Student: The target is phosphopantetheine adenylyltransferase from Bacteroidota, or possibly one domain of it, and the binder is a 75-residue minibinder.

Target: MLPSAVFPGSFDPITIGHHDIIIRGLNLFETIIIALGSNADKKSFFNIDARFRMISQLYEKQPRIRVEIYDGLTVDFCRSKGVRFLLRGLRTSADFEFERVIAHANRKLYPDIETVFLLTAPEHSFISSSLLKEILSYGGDVSSFLPPDLNLAAFIPHH

Starting design: MSFFRRFLNVDAEDIPDFIEDNFDEIERLLERAGGPKKQKAKEKLQKMQDDDDFGDAESLRDVIKFLLDLLDENQ

Predicted complex (target, then binder):
């Protein structure tokens, strides 16, 4: 019996790199809860409701993937769900340094938590939500960096 | 407490923006903190602002280390 995991992040927006990690994560976990943090909404490119709907539509036919909005600490969310696993992707060695330190802090806060890292596929290693937001800010096309069948047009903030 | 809640939830790719967006709060934490790491983190934070480059990996590492040490001291 496979356990559940939480995949936390801003997903602003969700990328094909995130998608790949989530799908590969289903080989390790029965259920993956994509956890959208609500704490940084004022700095986001897509508001929290847009990101929630974006992800919900993307995985509407995959019952093993759920999306939830949470407030407060990620480990408190995990504890409230009875989840002992955090799933994260690793793109670069610089990301690993930050992720390792965060994982250690989370374990101090919730000793039963385990952080599981999957290596980002080489072809996705340069893809980040920040890159997509930069491209979008200049009116560029990000479709090749998104999960298949995700259409951002309905979610683009109006100016 | 609110600050560390947000810090622990930041994606690695967003850390430069987080430090920039929370510059004043981090400065306040540095001013109230004791210990030997305060001065190094203060210098690196100021360097990132002066250079307008919050993506400098060396400076980020030192500021992040200070913040995590401060979190440990409060545990």

How does the starting design sit on the target?

Tutor: It has no placement reliable enough to read contacts from. Every structure and outcome here is computed rather than measured, so however believable an effect on binding sounds, it remains a prediction. We compare each mutant with the reference, meaning the best design so far.

Student: What does Arg6Met do in the binder's first helix?

Tutor: It is predicted to leave binding about the same. A positive charge gives way to a flexible hydrophobic chain, but the binder still has no settled position. The starting design remains the reference.

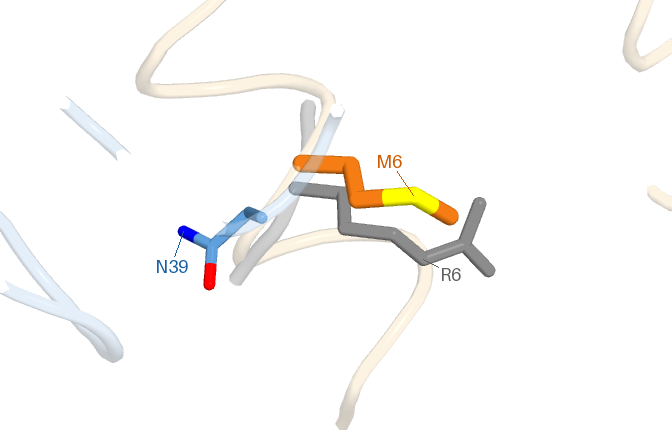
Arg6Met is shown near target Asn39, with the old side chain gray, the new one orange and target residues blue, as in all the close-ups. Only one of the repeated predictions is pictured each time, with dashes for its possible hydrogen bonds; the text counts only contacts that most of the models share.

Student: And Glu13Tyr, in the second helix?

Tutor: That swap is predicted to impair binding. It replaces an acid with a bulky aromatic ring, though with neither version placed reliably, I can't point to a lost contact.

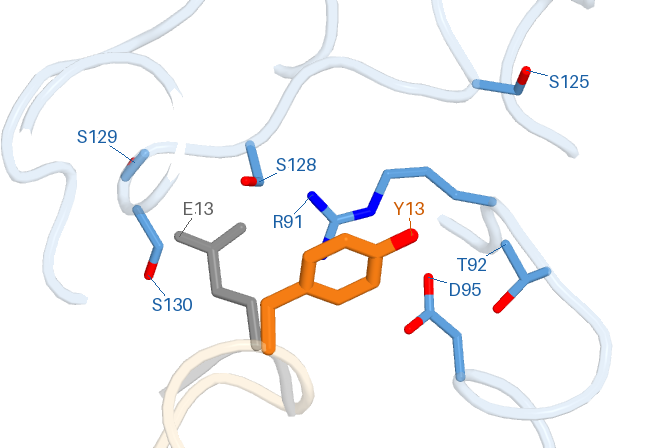
Glu13Tyr is shown with target Arg91, Asp95 and Ser128 to Ser130.

Student: How about Asn9Tyr, in the first helix?

Tutor: The mutant is inferior by the score. Tyrosine is much larger than asparagine and lacks its hydrogen-bonding amide, but the pose is too uncertain to say which difference matters.

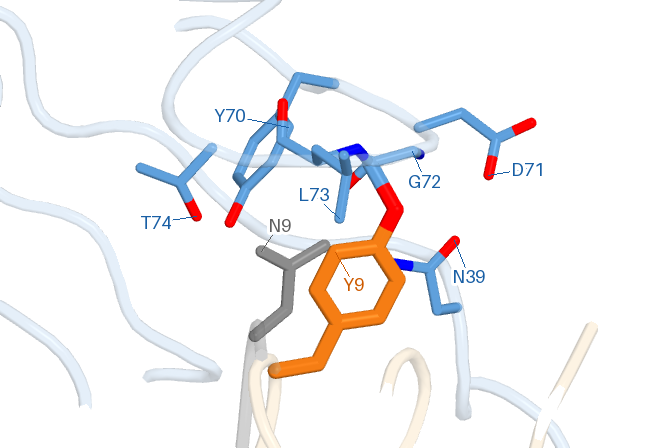
Asn9Tyr is shown with target Asn39 and Tyr70 to Thr74.

Student: What happens with Glu13Asn?

Tutor: Binding is predicted to be impaired. The side chain stays polar while becoming shorter and neutral. There is still no dependable pose, but bulk alone can't explain both setbacks at this position.

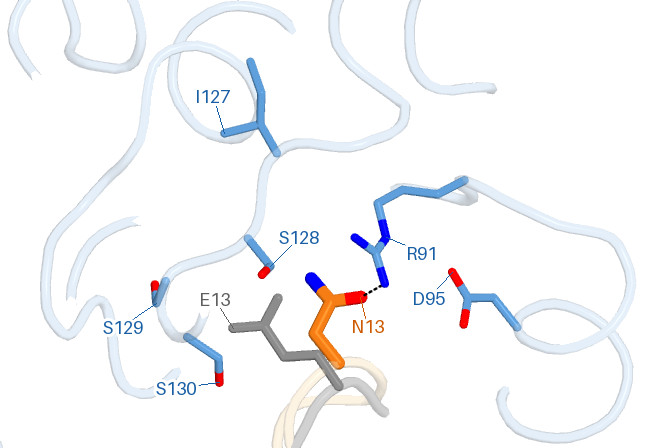
Glu13Asn is shown with target Arg91, Asp95 and Ile127 to Ser130.

Student: And Glu13Phe/Leu29Val, both in the second helix?

Tutor: Together they are inferior by the score, and the placement remains unresolved. One removes an acid and the other shortens a hydrophobic side chain, so we can't assign the loss to either alone.

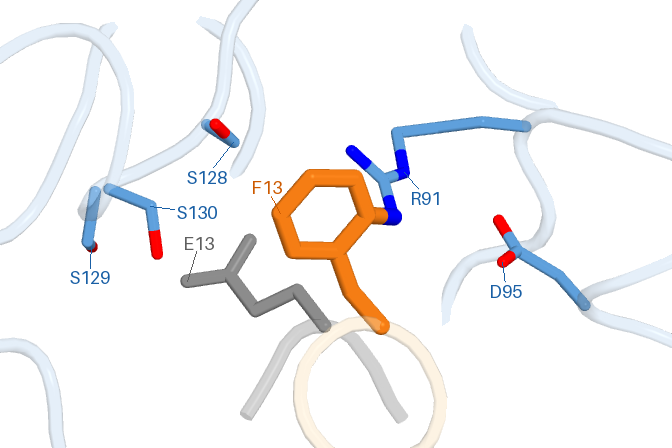
Glu13Phe is shown with target Arg91, Asp95 and Ser128 to Ser130.

Student: What about Ala12Leu/Leu68Phe?

Tutor: The pair is predicted to impair binding. Both swaps add hydrophobic bulk, in the second and fourth helices respectively. Without a trustworthy pose, crowding is only a guess, and either could be responsible.

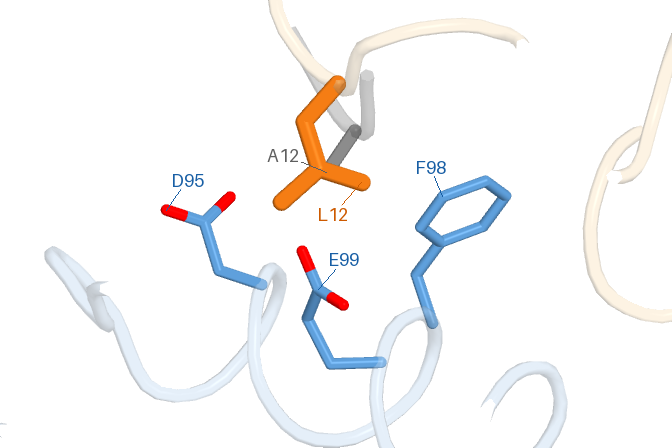
Ala12Leu is shown with target Asp95, Phe98 and Glu99.

Student: How does Glu13Asp fare?

Tutor: It is about level by the score, so the starting design stays as the reference. The pose is still uncertain. Yet aspartate is tolerated where the similarly sized asparagine is not, which suggests that negative charge matters at position 13.

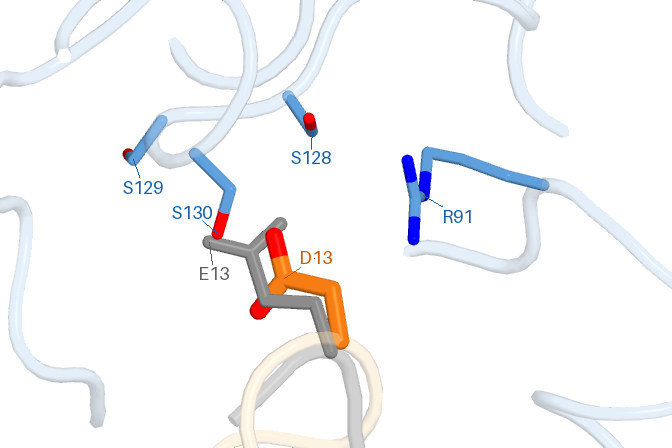
Glu13Asp is shown with target Arg91 and Ser128 to Ser130.

Student: And Asp72Glu, in the fourth helix?

Tutor: This one is predicted to improve binding and becomes the reference. The binder now has a readable pose, in which Glu72 just grazes target Lys108. So faint a contact hardly explains the gain. Glutamate reaches farther than aspartate and generally suits helices better, and either property might help.

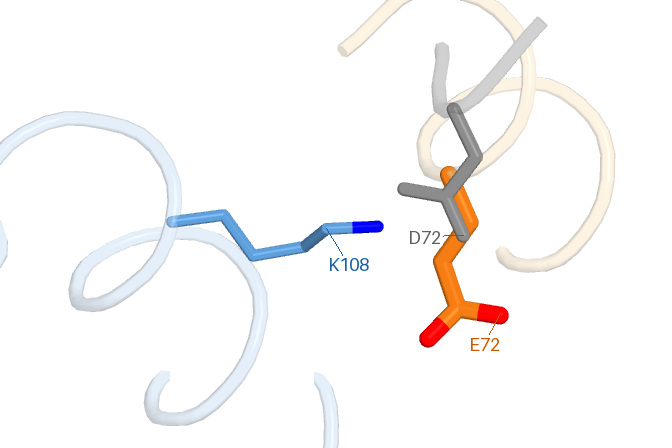
Asp72Glu is shown with target Lys108.

Student: With Glu72 carried forward, what does Arg5Ile do in the first helix?

Tutor: It is inferior by the score. Arg5 rests against target Leu73, whereas isoleucine lies against Asn39 and Gly72. Binder Asn9 gains a hydrogen bond to target Tyr70, and Glu13 gains bonds to target Ser130. However, binder Leu8 leaves target Ile102, and Asp11 loses its salt bridge to target Arg88. The short, branched side chain seems to shift the fit at a net cost.

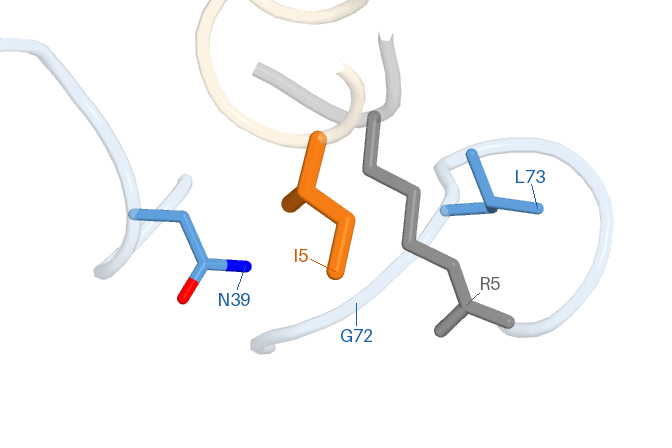
Arg5Ile is shown with target Asn39, Gly72 and Leu73.

Student: What about Asp14Glu, in the second helix?

Tutor: It is predicted to impair binding. Asp14 hydrogen-bonds to target Ser130, while glutamate only brushes Ser10 and Lys133. Binder Leu8 also loses its packing against target Ile102. The charge is unchanged, so the extra carbon probably puts the acid out of position.

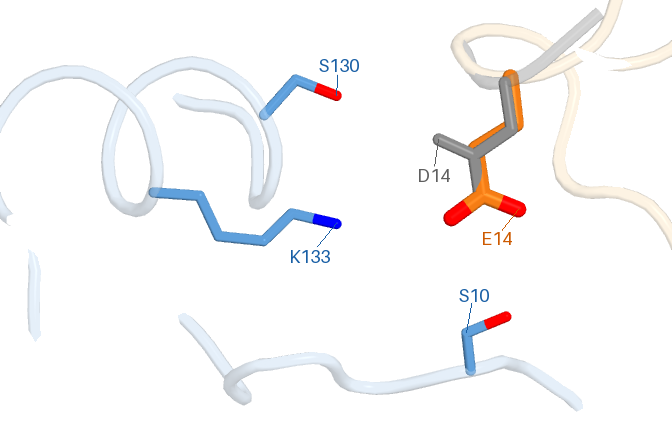
Asp14Glu is shown with target Ser10, Ser130 and Lys133.

Student: And Asp21Asn/Lys65Arg, in the second and fourth helices?

Tutor: The pair is superior by the score and becomes the reference. Asp21 packs against target Lys43 and forms a salt bridge with it, while Asn21 has no lasting contact. Conversely, Lys65 has no regular partner, but Arg65 forms a salt bridge with target Glu97, perhaps helped by its long reach and broad charged tip.

Elsewhere, binder Met1 settles against target Gly72, Arg6 pairs with target Asp41, and Asp14 pairs with target Lys42. Since the swaps come together, neither gets sole credit.

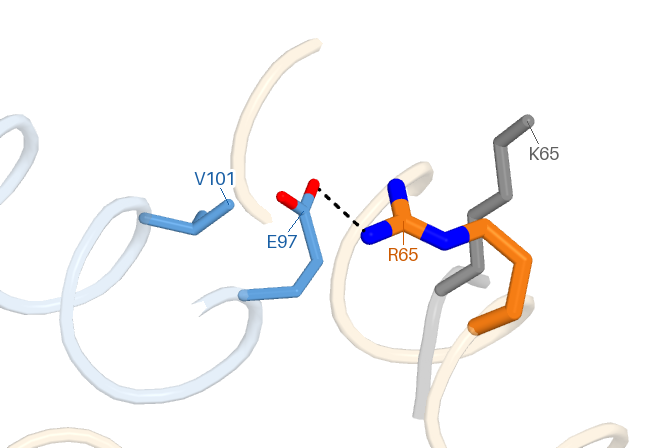
Lys65Arg is shown with target Glu97 and Val101.

Student: Keeping those alongside Glu72, what happens with Asp14Val?

Tutor: It is predicted to impair binding severely. Valine cannot reproduce the salt bridge from Asp14 to target Lys42, and the whole binder loses its reliable placement. Taken with the glutamate result, this suggests the site needs both an acid and a short reach.

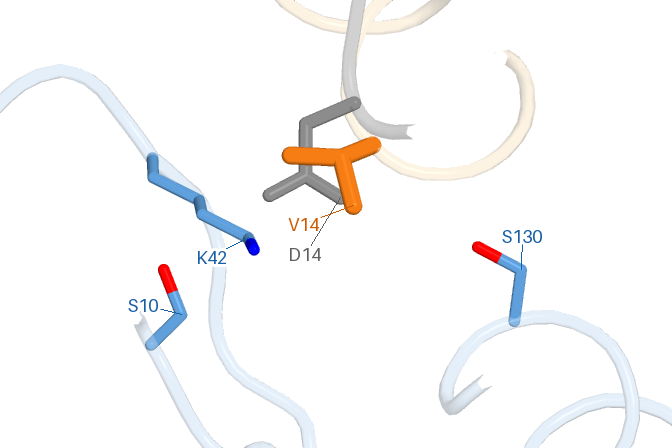
Asp14Val is shown with target Ser10, Lys42 and Ser130, with the mutant laid onto the earlier design's pose.

Student: How about Met1Gln/Asn22Asp?

Tutor: That mutant is far inferior by the score and has no dependable pose. In the reference, Met1 at the binder's tip lies against target Gly72 and Leu73, and Asn22 in the second helix skims target Asp41. Glutamine may weaken the hydrophobic packing, or the new aspartate may repel Asp41. We can't separate the two.

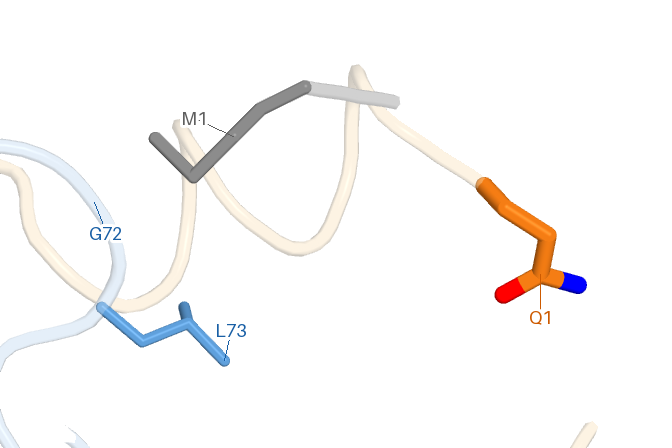
Met1Gln is shown with target Gly72 and Leu73, with the mutant laid onto the earlier design's pose.

Student: What does Arg5Tyr do?

Tutor: It is predicted to impair binding. In this reference, Arg5 both packs against target Leu73 and forms a salt bridge with Asp76. Tyrosine keeps only the packing. Binder Leu8 also comes off Leu73, although Asp14 gains a hydrogen bond to target Ser10. Neither isoleucine nor tyrosine offers arginine's long, flexible chain with a charged end, which may be why both fall short.

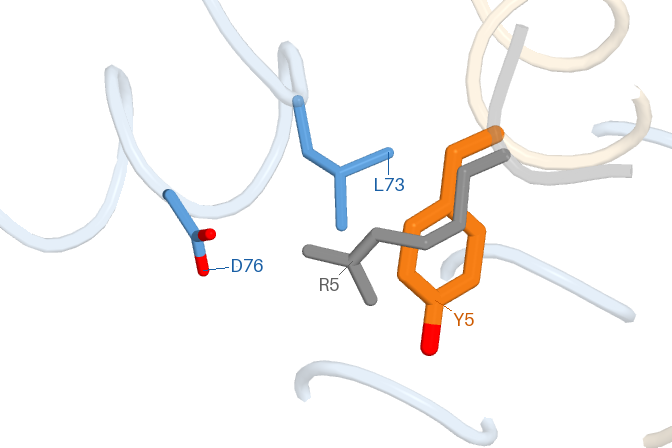
Arg5Tyr is shown with target Leu73 and Asp76.

Student: And Asn21Lys?

Tutor: By the score, it is far inferior. Asn21 has no persistent contact, whereas lysine packs against target Asp41 and hydrogen-bonds to its backbone, so the contacts don't explain the drop. A positive charge near target Lys42 and Lys43 might be unfavorable.

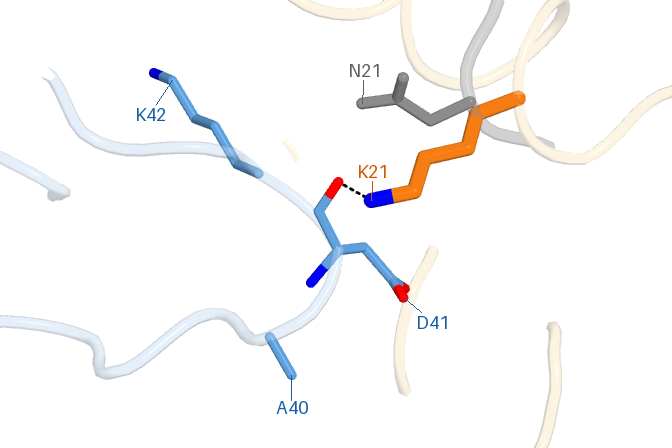
Asn21Lys is shown with target Ala40, Asp41 and Lys42.

Student: What about Arg65Ile?

Tutor: It is predicted to impair binding greatly. The salt bridge to target Glu97 disappears, and isoleucine finds no partner. Binder Leu68 loses its packing on target Phe98, Leu71 leaves target Ala105, and even Arg5 loses its bridge to target Asp76. Arg65 appears to help hold the fourth helix in place, though this comparison doesn't tell us how much it adds over lysine.

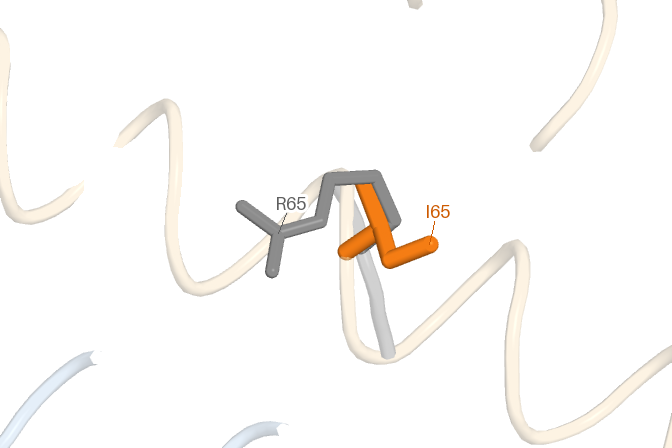
Arg65Ile is shown with the old binder laid onto the new pose and no target residue close enough to draw.

Student: How does Asp11Thr fare, in the loop between the first two helices?

Tutor: It is predicted to improve binding and becomes the reference. Asp11 forms a salt bridge with target Arg88, and threonine packs against that arginine instead. Binder Met1 gains packing on target Asn39, Asn9 on Leu73, and Val10 on Phe98. In exchange, binder Arg6 loses its bridge to target Asp41, Leu8 leaves Ile102, and Ala12 leaves Phe98.

A charged group is costly to bury, so a small neutral side chain may let the loop nestle in more favorably, even without the salt bridge.

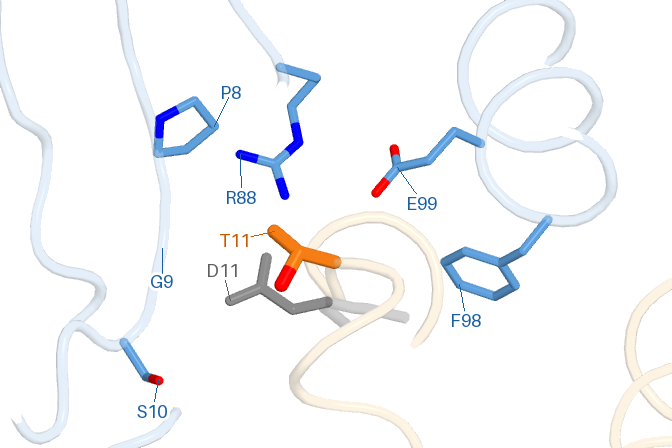
Asp11Thr is shown with target Pro8 to Ser10, Arg88, Phe98 and Glu99.

Student: With Thr11 added, what comes of Glu13Asn/Leu68Ile?

Tutor: The pair is inferior by the score. Glu13 hydrogen-bonds to target His18 and to both the side chain and backbone of Ser129. Asparagine keeps a bond to Ser129 and gains bonding and packing with Arg91, but loses His18 and the backbone bond. Ile68 touches target Phe98 and Val101, just as leucine does. Meanwhile binder Glu72 loses its packing on Val101, and binder Asp17 comes close to the like-charged target Asp12.

The earlier result for Glu13Asn alone makes it a suspect, but Leu68Ile may contribute.

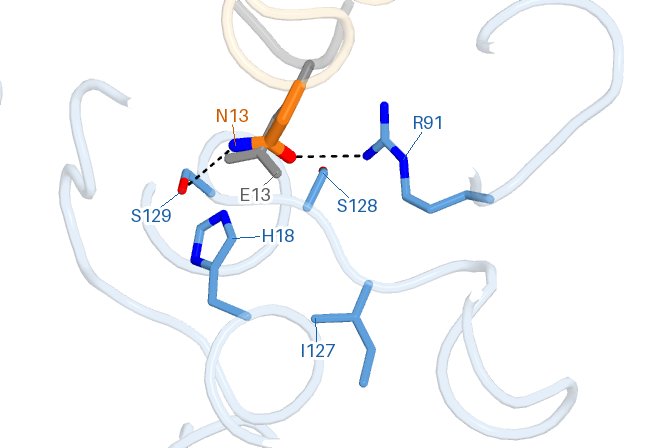
Glu13Asn is shown with target His18, Arg91 and Ile127 to Ser129.

Student: And Glu43Arg, in the third helix?

Tutor: Predicted binding is essentially unchanged, and the reference stays. Neither side chain makes steady contact with the target, which probably explains why reversing the charge matters so little.

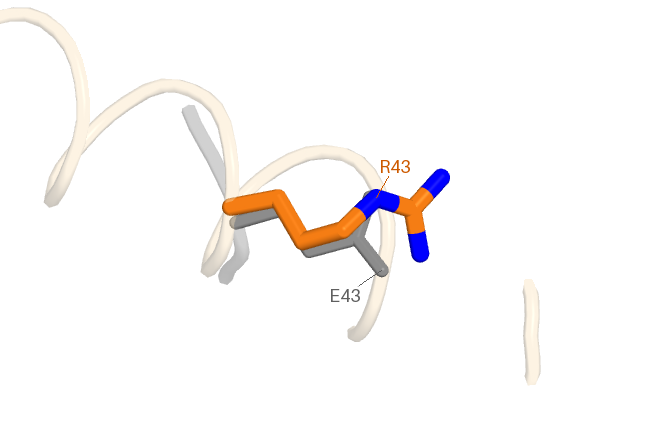
Glu43Arg is shown with no target residue close enough to draw.

Student: Which design comes out best overall?

Tutor: The one carrying Asp11Thr/Asp21Asn/Lys65Arg/Asp72Glu. It is far superior to the start by the score, and its predicted interface is confident.

Final design: MSFFRRFLNVTAEDIPDFIENNFDEIERLLERAGGPKKQKAKEKLQKMQDDDDFGDAESLRDVIRFLLDLLEENQ

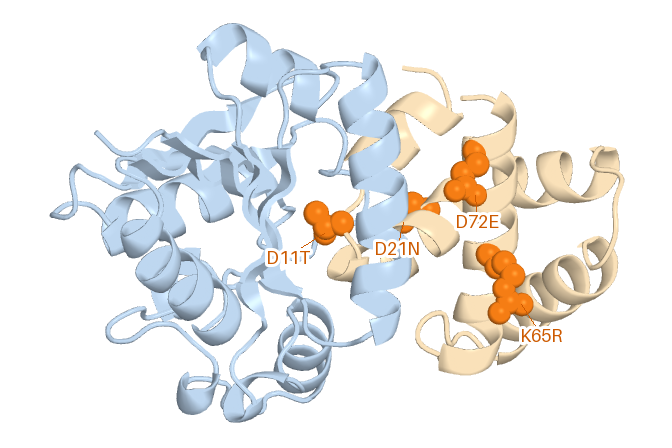
The whole final complex is shown with the target pale blue, the binder pale orange and side chains that differ from the start as orange spheres.

Student: So what does this target want from a binder?

Tutor: The predictions favor two hydrophobic patches with carefully fitted polar groups around them. Binder Met1, Arg5, Leu8 and Asn9 gather on target Leu73, with Arg5 also bridging to Asp76 and Asn9 hydrogen-bonding to Gly72 and Thr74. Binder Phe7, Val10, Ile15 and Leu68 cover target Phe98, while Leu68 and Glu72 rest on Val101. Several of these positions are never varied alone, so their roles rest on the modelled structure.

Between the patches, the predictions favor neutral threonine at binder position 11 against target Arg88, next to Ala12, which fits against target Asp95 and Glu99. They favor an acid at 13, where glutamate reaches target His18 and Ser129, and the short aspartate at 14, which now bonds to target Ser10. Binder Asp17 adds a salt bridge to target Lys133.

Asparagine at 21 and arginine at 65 are favored as a pair. In the final model, Asn21 bonds to the backbone of target Lys42 and packs on Lys43. The bridge from Arg65 to target Glu97 is no longer among the steady contacts, so that particular pairing is less certain.

The predictions argue against isoleucine or tyrosine at 5, tyrosine at 9, removing the acid at 13, lengthening the side chain at 14 or making it hydrophobic, lysine at 21, and isoleucine at 65. They favor judging each swap by the fit of the whole interface, because a mutant can gain a contact and fall behind, or give up a salt bridge and come out ahead.